# Side-chain replacements in a nanobody against a Pseudomonas DUF1652 protein

The target was a DUF1652 domain-containing protein from Pseudomonas, possibly a single domain of it: MYSKPELQRVLETAFLPSKCECVISANDSFSVKLTNAESGEIELYVTGMPLSDLSSSRSIAHLVLSLREQRDLMAKMELSMRRLA

The starting binder was a nanobody (VHH): QVQLVESGGGVVQPGRSLRLSCAASGFTFSIYRMGWYRQAPGKQRELVARIYVELGDTNYADSVKGRFTISRDNSKNTMYLQMNSLKPEDTAVYYCAANLMYSLFGVSAHWGQGTQVTVSS

Co-folded model of the target and the binder:
């Protein structure tokens, strides 16, 4: 069982070198904000995720993988928005 | 049917101001972020200004920092771009864009039709 501070440290470490601001609230939800350390631009911001995603080492690993994939999707979306057609 | 409708473009002299508006409608998911892009003839489309709706955080292209301000009227689902101290190099078609995030694995982009801004003496 991870304590609230331990969960925050695990999440913050999982996304280095990106800056991760992870807030775990008492309402059974959490949010993640990933910021590019070099440019300062937001890479991903997700709110309202259920704390059940943080209930085990397996669920945390799955969440981290999912958030990394979503960050990659946002980066691809950004490139497509700057291209002609 | 997501719709983004731009208005406020026109022809102005250098040093003058314009305010662009973008009215958003027809969506069933929360808007993640909105922004203004511009494209001059023969150039690549570039981001001008962006706002993250829930966060309120903004980002600006270096070429417009201090001159342009993006804002949003939460009650009207309307985004604005206040463009001050306009320069000829700001001449472009300006596009409103919105990104919706409907799951951890789903994001979409939606575009307006564009509004012409021409800065000439």
């Amino acid at each position: 069982m991870y304590s609230k501070p331990e969960l925050q440290r695990v999440l913050e470490t999982a996304f280095l070198p990106s800056k991760c601001e992870c807030v775990i609230s008492a309402n059974d939800s959490f949010s993640v904000k990933l910021t590019n350390a070099e440019s300062g631009e937001i890479e991903l911001y997700v709110t309202g995720m259920p704390l059940s995603d943080l209930s085990s080492s397996r669920s945390i690993a799955h969440l981290v993988l999912s958030l990394r994939e979503q960050r990659d999707l946002m980066a691809k979306m950004e490139l497509s928005m700057r291209r002609l057609a | 049917q997501v719709q983004l409708v731009e208005s406020g473009g026109g022809v102005v002299q250098p040093g003058r101001s314009l305010r662009l508006s973008c009215a958003a409608s027809g969506f069933t998911f929360s808007i993640y972020r909105m922004g203004w892009y511009r494209q001059a003839p023969g150039k690549q489309r570039e981001l001008v200004a962006r706002i993250y709706v829930e966060l309120g955080d903004t980002n600006y292209a270096d070429s417009v920092k201090g001159r342009f301000t993006i804002s949003r009227d939460n009650s009207k689902n309307t985004m604005y771009l206040q463009m001050n101290s306009l320069k000829p190099e700001d001449t472009a078609v300006y596009y409103c864009a919105a990104n919706l995030m409907y799951s951890l694995f789903g994001v979409s982009a939606h575009w307006g039709q564009g509004t012409q801004v021409t800065v000439s003496s």

Every structure and every verdict on binding here came from computation, not measurement. Numbering runs sequentially along each chain and follows no antibody scheme.

The site had two parts. On the target's strands and an adjoining loop, nanobody Y32 (CDR1) and Y52 (CDR2) hydrogen-bonded to the backbone of target Y45 and I42, respectively, while nanobody D57 paired with target K33. Along a target helix, CDR3 covered M74, M77 and M81 and reached Q70, and nanobody R33 and R50 formed salt bridges with target E78.

Each variant was built on the current lead, initially the starting design, and compared with it. All replacements were in the nanobody.

## 1. Y52H

Y52H, in CDR2, was predicted to impair binding severely. The tyrosine had rested against target I42 and hydrogen-bonded to its backbone. Histidine is shorter and may have missed that bond with nothing to compensate, but the variant could not be placed reliably on the target.

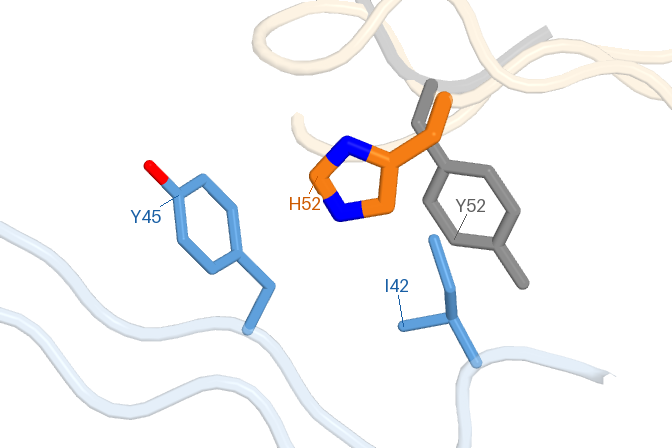
Y52H is shown with the old side chain in gray, the new one in orange, and target I42 and Y45 in blue. In every panel, a dashed line is a polar contact in that particular model; a bond that most other predictions lack is treated as absent in the text.

## 2. G106T

Computed binding went up with G106T in CDR3, and this variant became the current lead. Both glycine and threonine only grazed target Q70, but neighboring nanobody F105 gained contact with target E69. Threonine restricts the backbone more than glycine does, so the benefit may have come through loop shape.

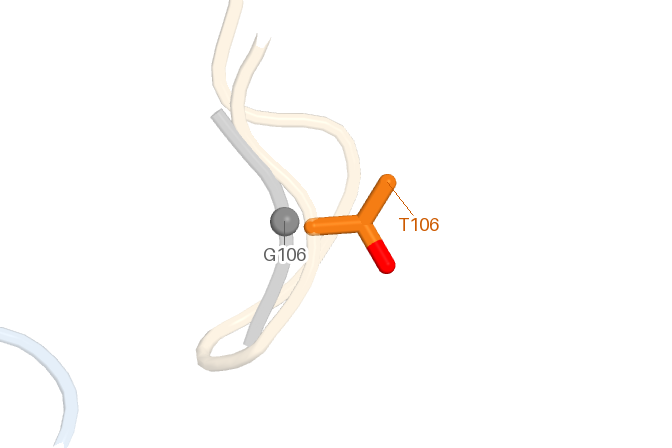
G106T is shown with no target residue near enough to draw.

## 3. Y52H and F105G

Combining Y52H with F105G in CDR3 was predicted to be highly damaging. The replacements removed the tyrosine bonded to target I42 and the ring lying against target S66 and E69. No dependable complex emerged, and the effect of F105G could not be separated from that of Y52H.

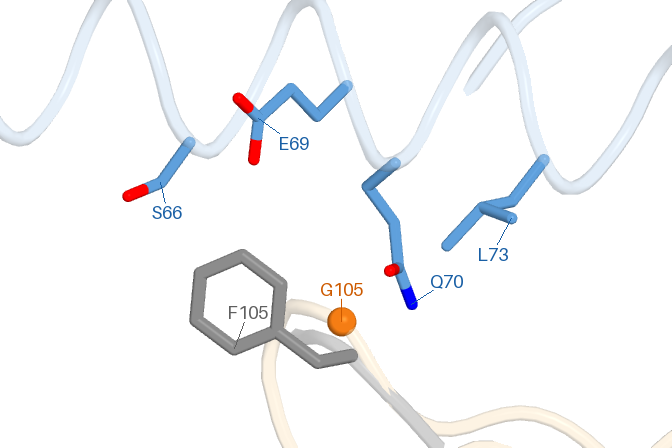
F105G is shown beside target S66, E69, Q70 and L73.

## 4. L55V, S103Y and F105Y

Together, L55V, S103Y and F105Y were expected to hurt. In CDR2, the shorter V55 kept contact with target Y45 but lost target K33. In CDR3, Y103 gained a hydrogen bond to target D53, while Y105 left target S66 and E69 and merely brushed Q70. The lost packing may have outweighed both that bond and a new contact between nanobody L47 and target R82.

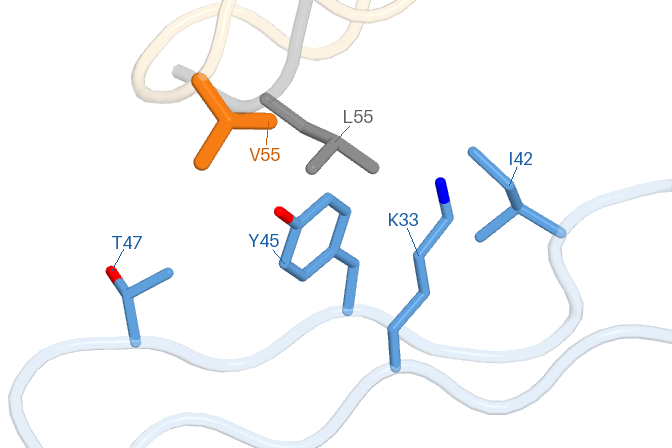
L55V is shown among target K33, I42, Y45 and T47.

## 5. L55D

With L55D alone, computed binding went down sharply. Leucine had lain against target K33 and Y45, and the aspartate variant had no reliable placement. Although a nearby lysine might seem to invite an acid, this spot probably suited a nonpolar group touching the lysine's hydrocarbon stem and the tyrosine ring.

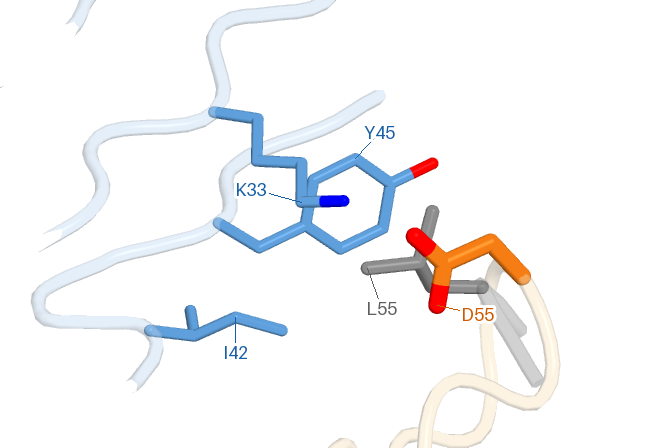
L55D is overlaid on the earlier design's pose, near target K33, I42 and Y45.

## 6. Y52H and A109S

The pair Y52H and A109S was predicted to be very harmful. Besides changing the residue facing target I42, it introduced a hydroxyl where A109 of CDR3 had met target M77 and M81. Methionines generally favor nonpolar neighbors, but without a trustworthy model the serine's share of the loss was unknown.

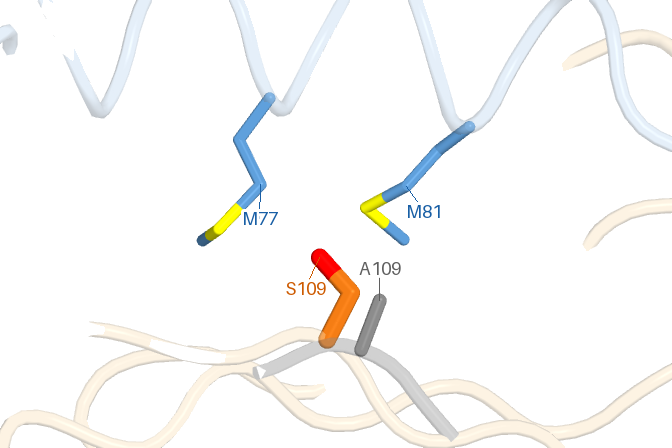
A109S is shown next to target M77 and M81.

## 7. N99I, M101E and F105G

The CDR3 replacements N99I, M101E and F105G were predicted to impair binding. I99 added target M74 and M77 to the existing M81 contact. E101 hydrogen-bonded to target Q70 but gave up the methionine's contact with target M74. G105 bonded to target Q70 through its backbone, while the ring's contacts with target S66 and E69 disappeared. A charge near the methionine patch may have been costly, although no replacement was isolated.

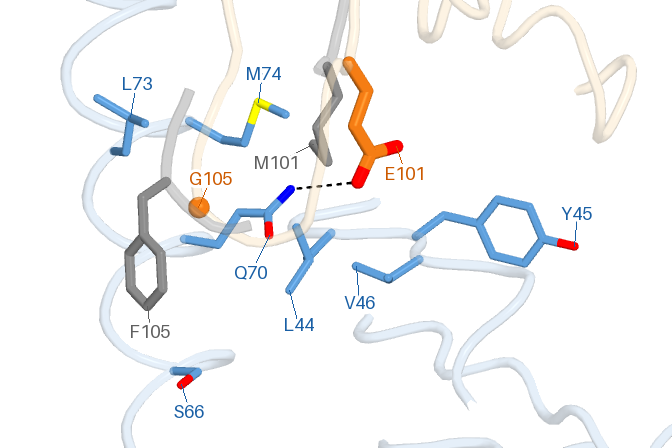
F105G and M101E are shown with target residues including V46, S66, Q70 and M74.

## 8. R33Q and Y52W

R33Q with Y52W was expected to hurt greatly. Neutral glutamine in CDR1 could not keep the salt bridge to target E78, and tryptophan put a larger ring without a hydroxyl at the position facing target I42. The modelled complex was too uncertain to show which mattered more.

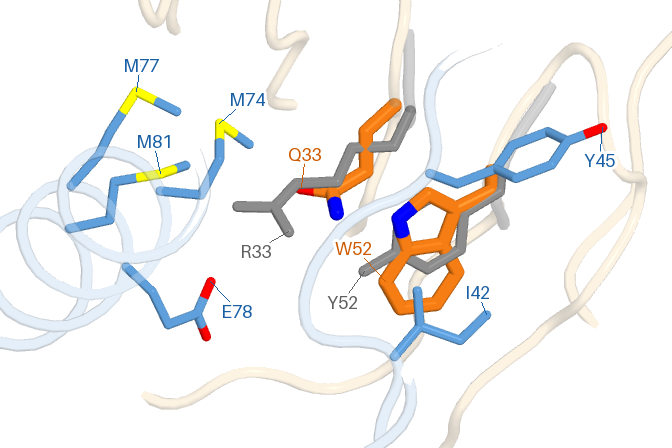
Y52W and R33Q are shown with target residues including I42, Y45 and E78.

## 9. Y52H

Made alone on the lead carrying T106, Y52H was predicted to be severely damaging. No credible binding arrangement was found, so T106 evidently did not offset the loss of the tyrosine at target I42. Y52H could therefore have sufficed to cause the losses in variants 3 and 6.

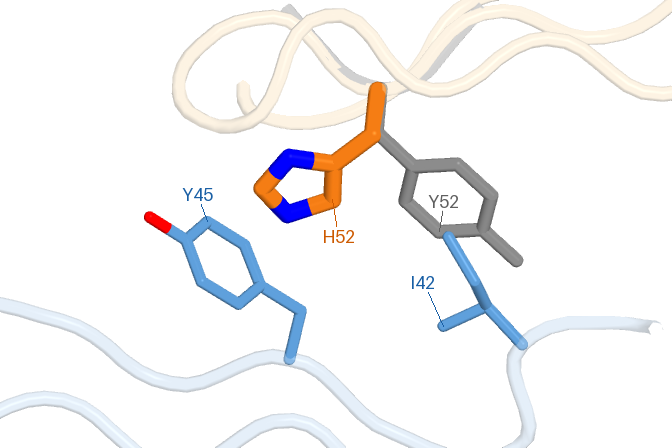
Y52H is superimposed on the earlier design's pose, beside target I42 and Y45.

## 10. L55H and S108N

Computed binding went far down with L55H and S108N. L55 had leaned on target K33 and Y45, whereas S108 in CDR3 had scarcely reached target M77. A polar residue at 55 was the likelier cause, in line with L55D, but the variant gave no dependable structure to check this against.

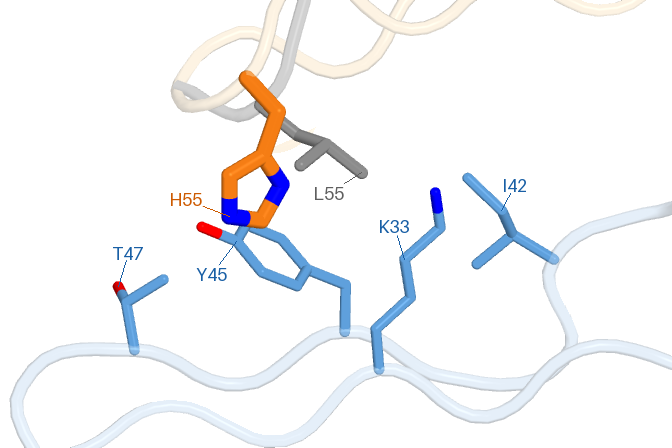
L55H is laid onto the earlier design's pose, with target K33, I42, Y45 and T47.

## 11. Y52F and V107W

Y52F and V107W together were predicted to impair binding strongly. F52 still touched target I42 but, lacking the hydroxyl, lost the backbone hydrogen bond. In CDR3, W107 kept target M74 and M77 and added Q70. Nanobody N99 gained target M77, but nanobody M101 and A109 lost target M74 and M77, respectively. The bulky indole may have displaced its neighbors, compounding the missing bond.

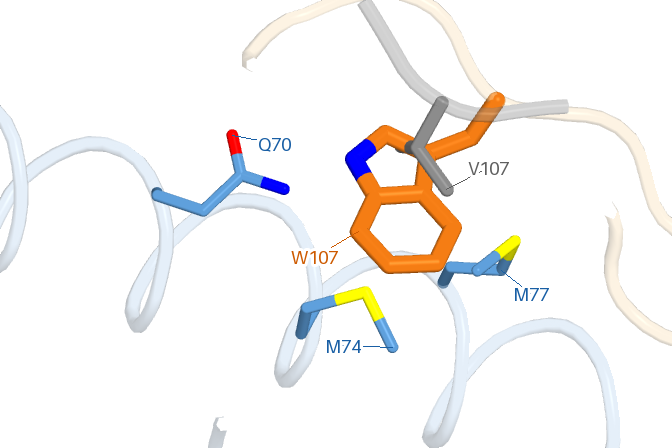
V107W is shown against target Q70, M74 and M77.

## 12. R50H, L55F and D57L

The CDR2 set R50H, L55F and D57L was predicted to be very harmful. It removed the salt-bridge partners of target E78 and K33 and enlarged the side chain beside target Y45. Any relief of repulsion between nanobody R50 and target R82 was apparently insufficient, and the new contacts could not be assigned.

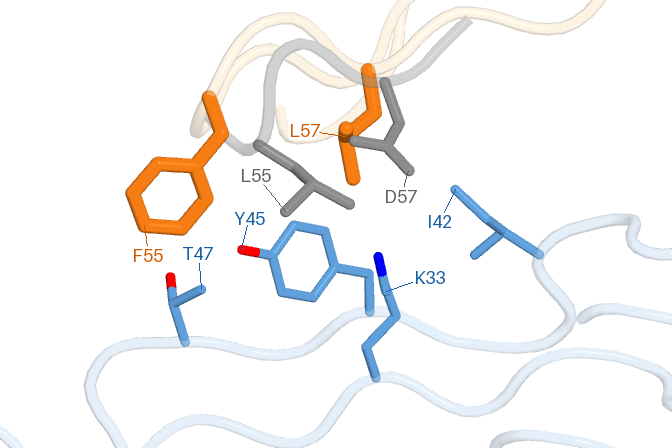
D57L and L55F are shown with target K33, I42, Y45 and T47.

## 13. L104Y and F105D

L104Y with F105D was expected to hurt badly. In CDR3, L104 had nestled against target V46, and F105 against target S66 and E69. Tyrosine may have been too large, and aspartate may have been repelled by target E69, but the placement was too uncertain to confirm either idea.

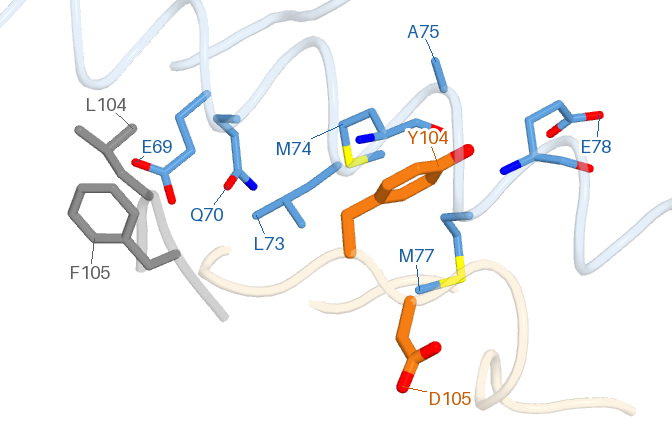
L104Y and F105D are overlaid on the earlier design's pose, with target residues including E69, Q70, L73 and M74.

## 14. M101L and T106I

Computed binding dropped steeply with M101L and T106I in CDR3. M101 had contacted target Q70 and M74, while T106 had only skimmed Q70. Branched leucine may not have fitted where flexible methionine did, though with two changes and no reliable complex the cause stayed open.

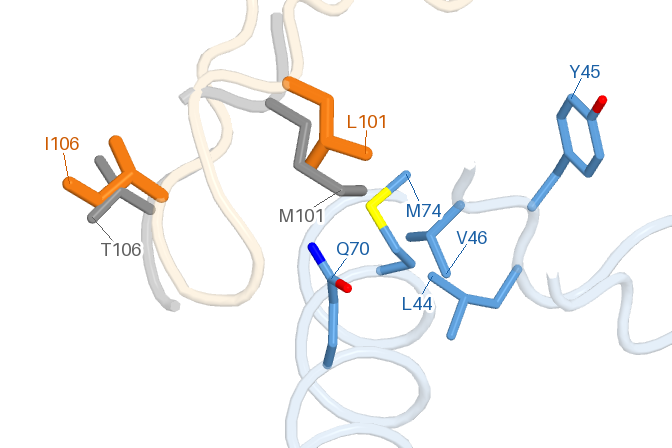
M101L and T106I are shown near target L44, Y45, V46, Q70 and M74.

## 15. R33S

R33S in CDR1 was predicted to be harmless, leaving binding about the same, and was not carried forward. Serine made no steady contact, so this position's salt bridge to target E78 vanished. Nanobody V107 also lost target M74, while nanobody F105 gained packing against target Q70. The bridge appeared dispensable, perhaps because nanobody R50 also paired with target E78.

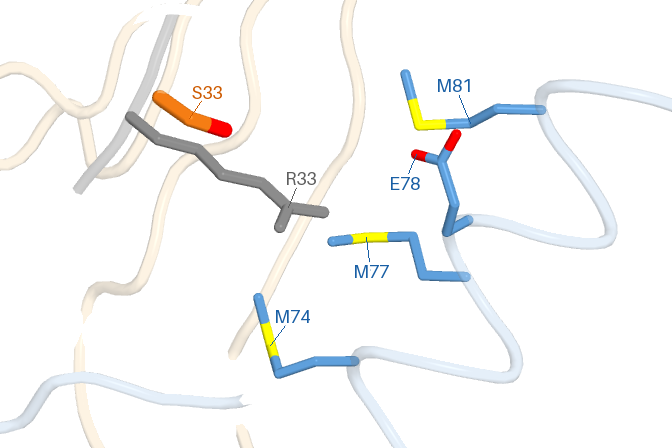
R33S is shown beside target M74, M77, E78 and M81.

## 16. Y32F, R50G and Y52W

The combination of Y32F, R50G and Y52W was predicted to be highly damaging. It replaced both tyrosines that had bonded to the target backbone, at Y45 and I42, and removed a salt bridge to target E78. Losing these polar links together may explain why no convincing complex was obtained.

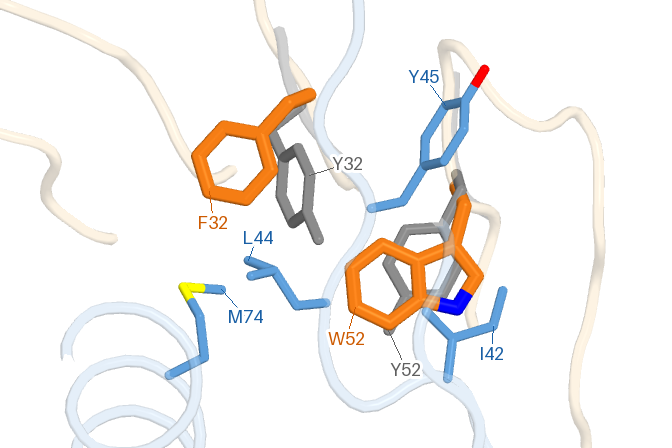
Y32F and Y52W are placed on the earlier design's pose, with target I42, L44, Y45 and M74.

## 17. S103G and T106S

S103G with T106S was predicted to improve binding, and the variant became the current lead. Position 103 remained at the fringe of target Q70, but S106 now hydrogen-bonded to that residue through its backbone, and nanobody M101 reached target L44. The smaller residues may jointly have let CDR3 settle more favorably.

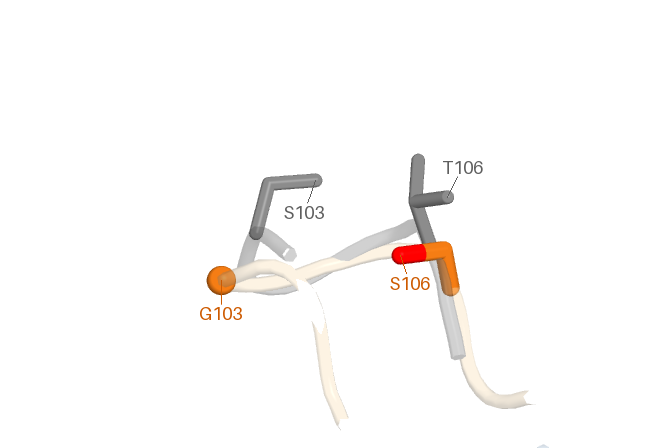
T106S and S103G are shown with no target residue within drawing distance.

## 18. Y52H

On the lead carrying G103 and S106, Y52H sent computed binding sharply down. The tyrosine had still been bonded to the backbone of target I42, and the histidine variant could not be positioned with confidence. The adjusted CDR3 evidently did not compensate.

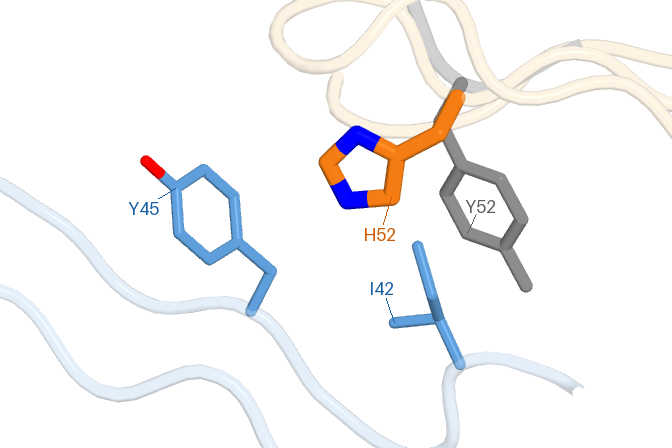
Y52H is shown next to target I42 and Y45.

## 19. Y52H, N99M and F105G

Together, Y52H, N99M and F105G were predicted to be advantageous, giving a new current lead. H52 lost the hydrogen bond but lay against target I42 and Y45. M99 exchanged the asparagine's contact with target M81 for M74, M77 and E78. G105 shed the ring's contacts while keeping a backbone bond to target Q70. Elsewhere, nanobody L55 gained target I42, nanobody D57 lost its salt bridge to target K33, and nanobody M101 lost target L44.

Y52H and F105G had fared poorly in variant 3, so a flexible, nonpolar M99 filling the methionine patch was a plausible source of compensation. Positions 103 and 106 also differed from that variant, however, so N99M could not be credited alone.

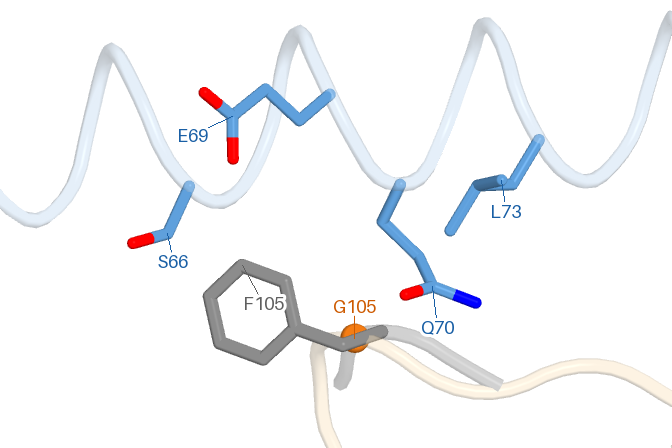
F105G is shown with target S66, E69, Q70 and L73.

## What the predictions favor

Variant 19 was the best overall, with predicted binding far better than that of the start. It carried Y52H, N99M, S103G, F105G and G106S: QVQLVESGGGVVQPGRSLRLSCAASGFTFSIYRMGWYRQAPGKQRELVARIHVELGDTNYADSVKGRFTISRDNSKNTMYLQMNSLKPEDTAVYYCAAMLMYGLGSVSAHWGQGTQVTVSS

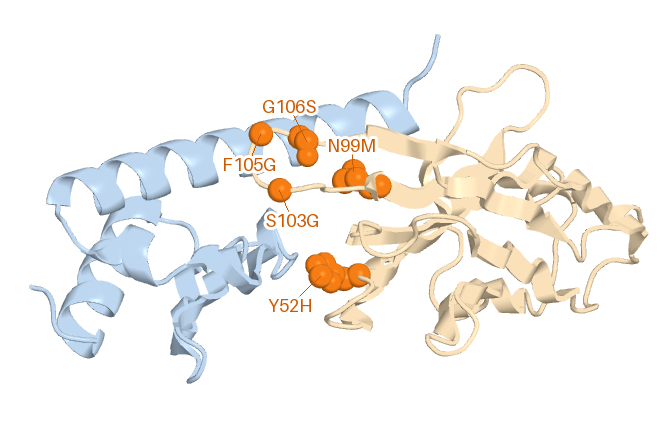
The final complex is shown with the target in pale blue, the binder in pale orange, and side chains that differ from the start as orange spheres.

Along the target helix, the predictions favor nonpolar cover for M74, M77 and M81, supplied by nanobody M99, M101, V107 and A109 with framework Y37 and W111. Nanobody L104 meets target V46 and L67, while small residues at nanobody 105 and 106 offer their backbone to target Q70.

Near the target strands, they favor leucine at nanobody 55, against target K33, I42 and Y45. Nanobody 52 prefers tyrosine, and histidine was accepted only alongside the final CDR3. Every lead also kept nanobody Y32 bonded to the backbone of target Y45 and nanobody R50 paired with target E78, though neither was tested alone. Nanobody R33 appeared optional.

The clearest things to avoid in the binder are an acid at 55 and Y52H on its own. Combined replacements also argue, less directly, against acids at 101 or 105 and large aromatic rings at 104 or 107.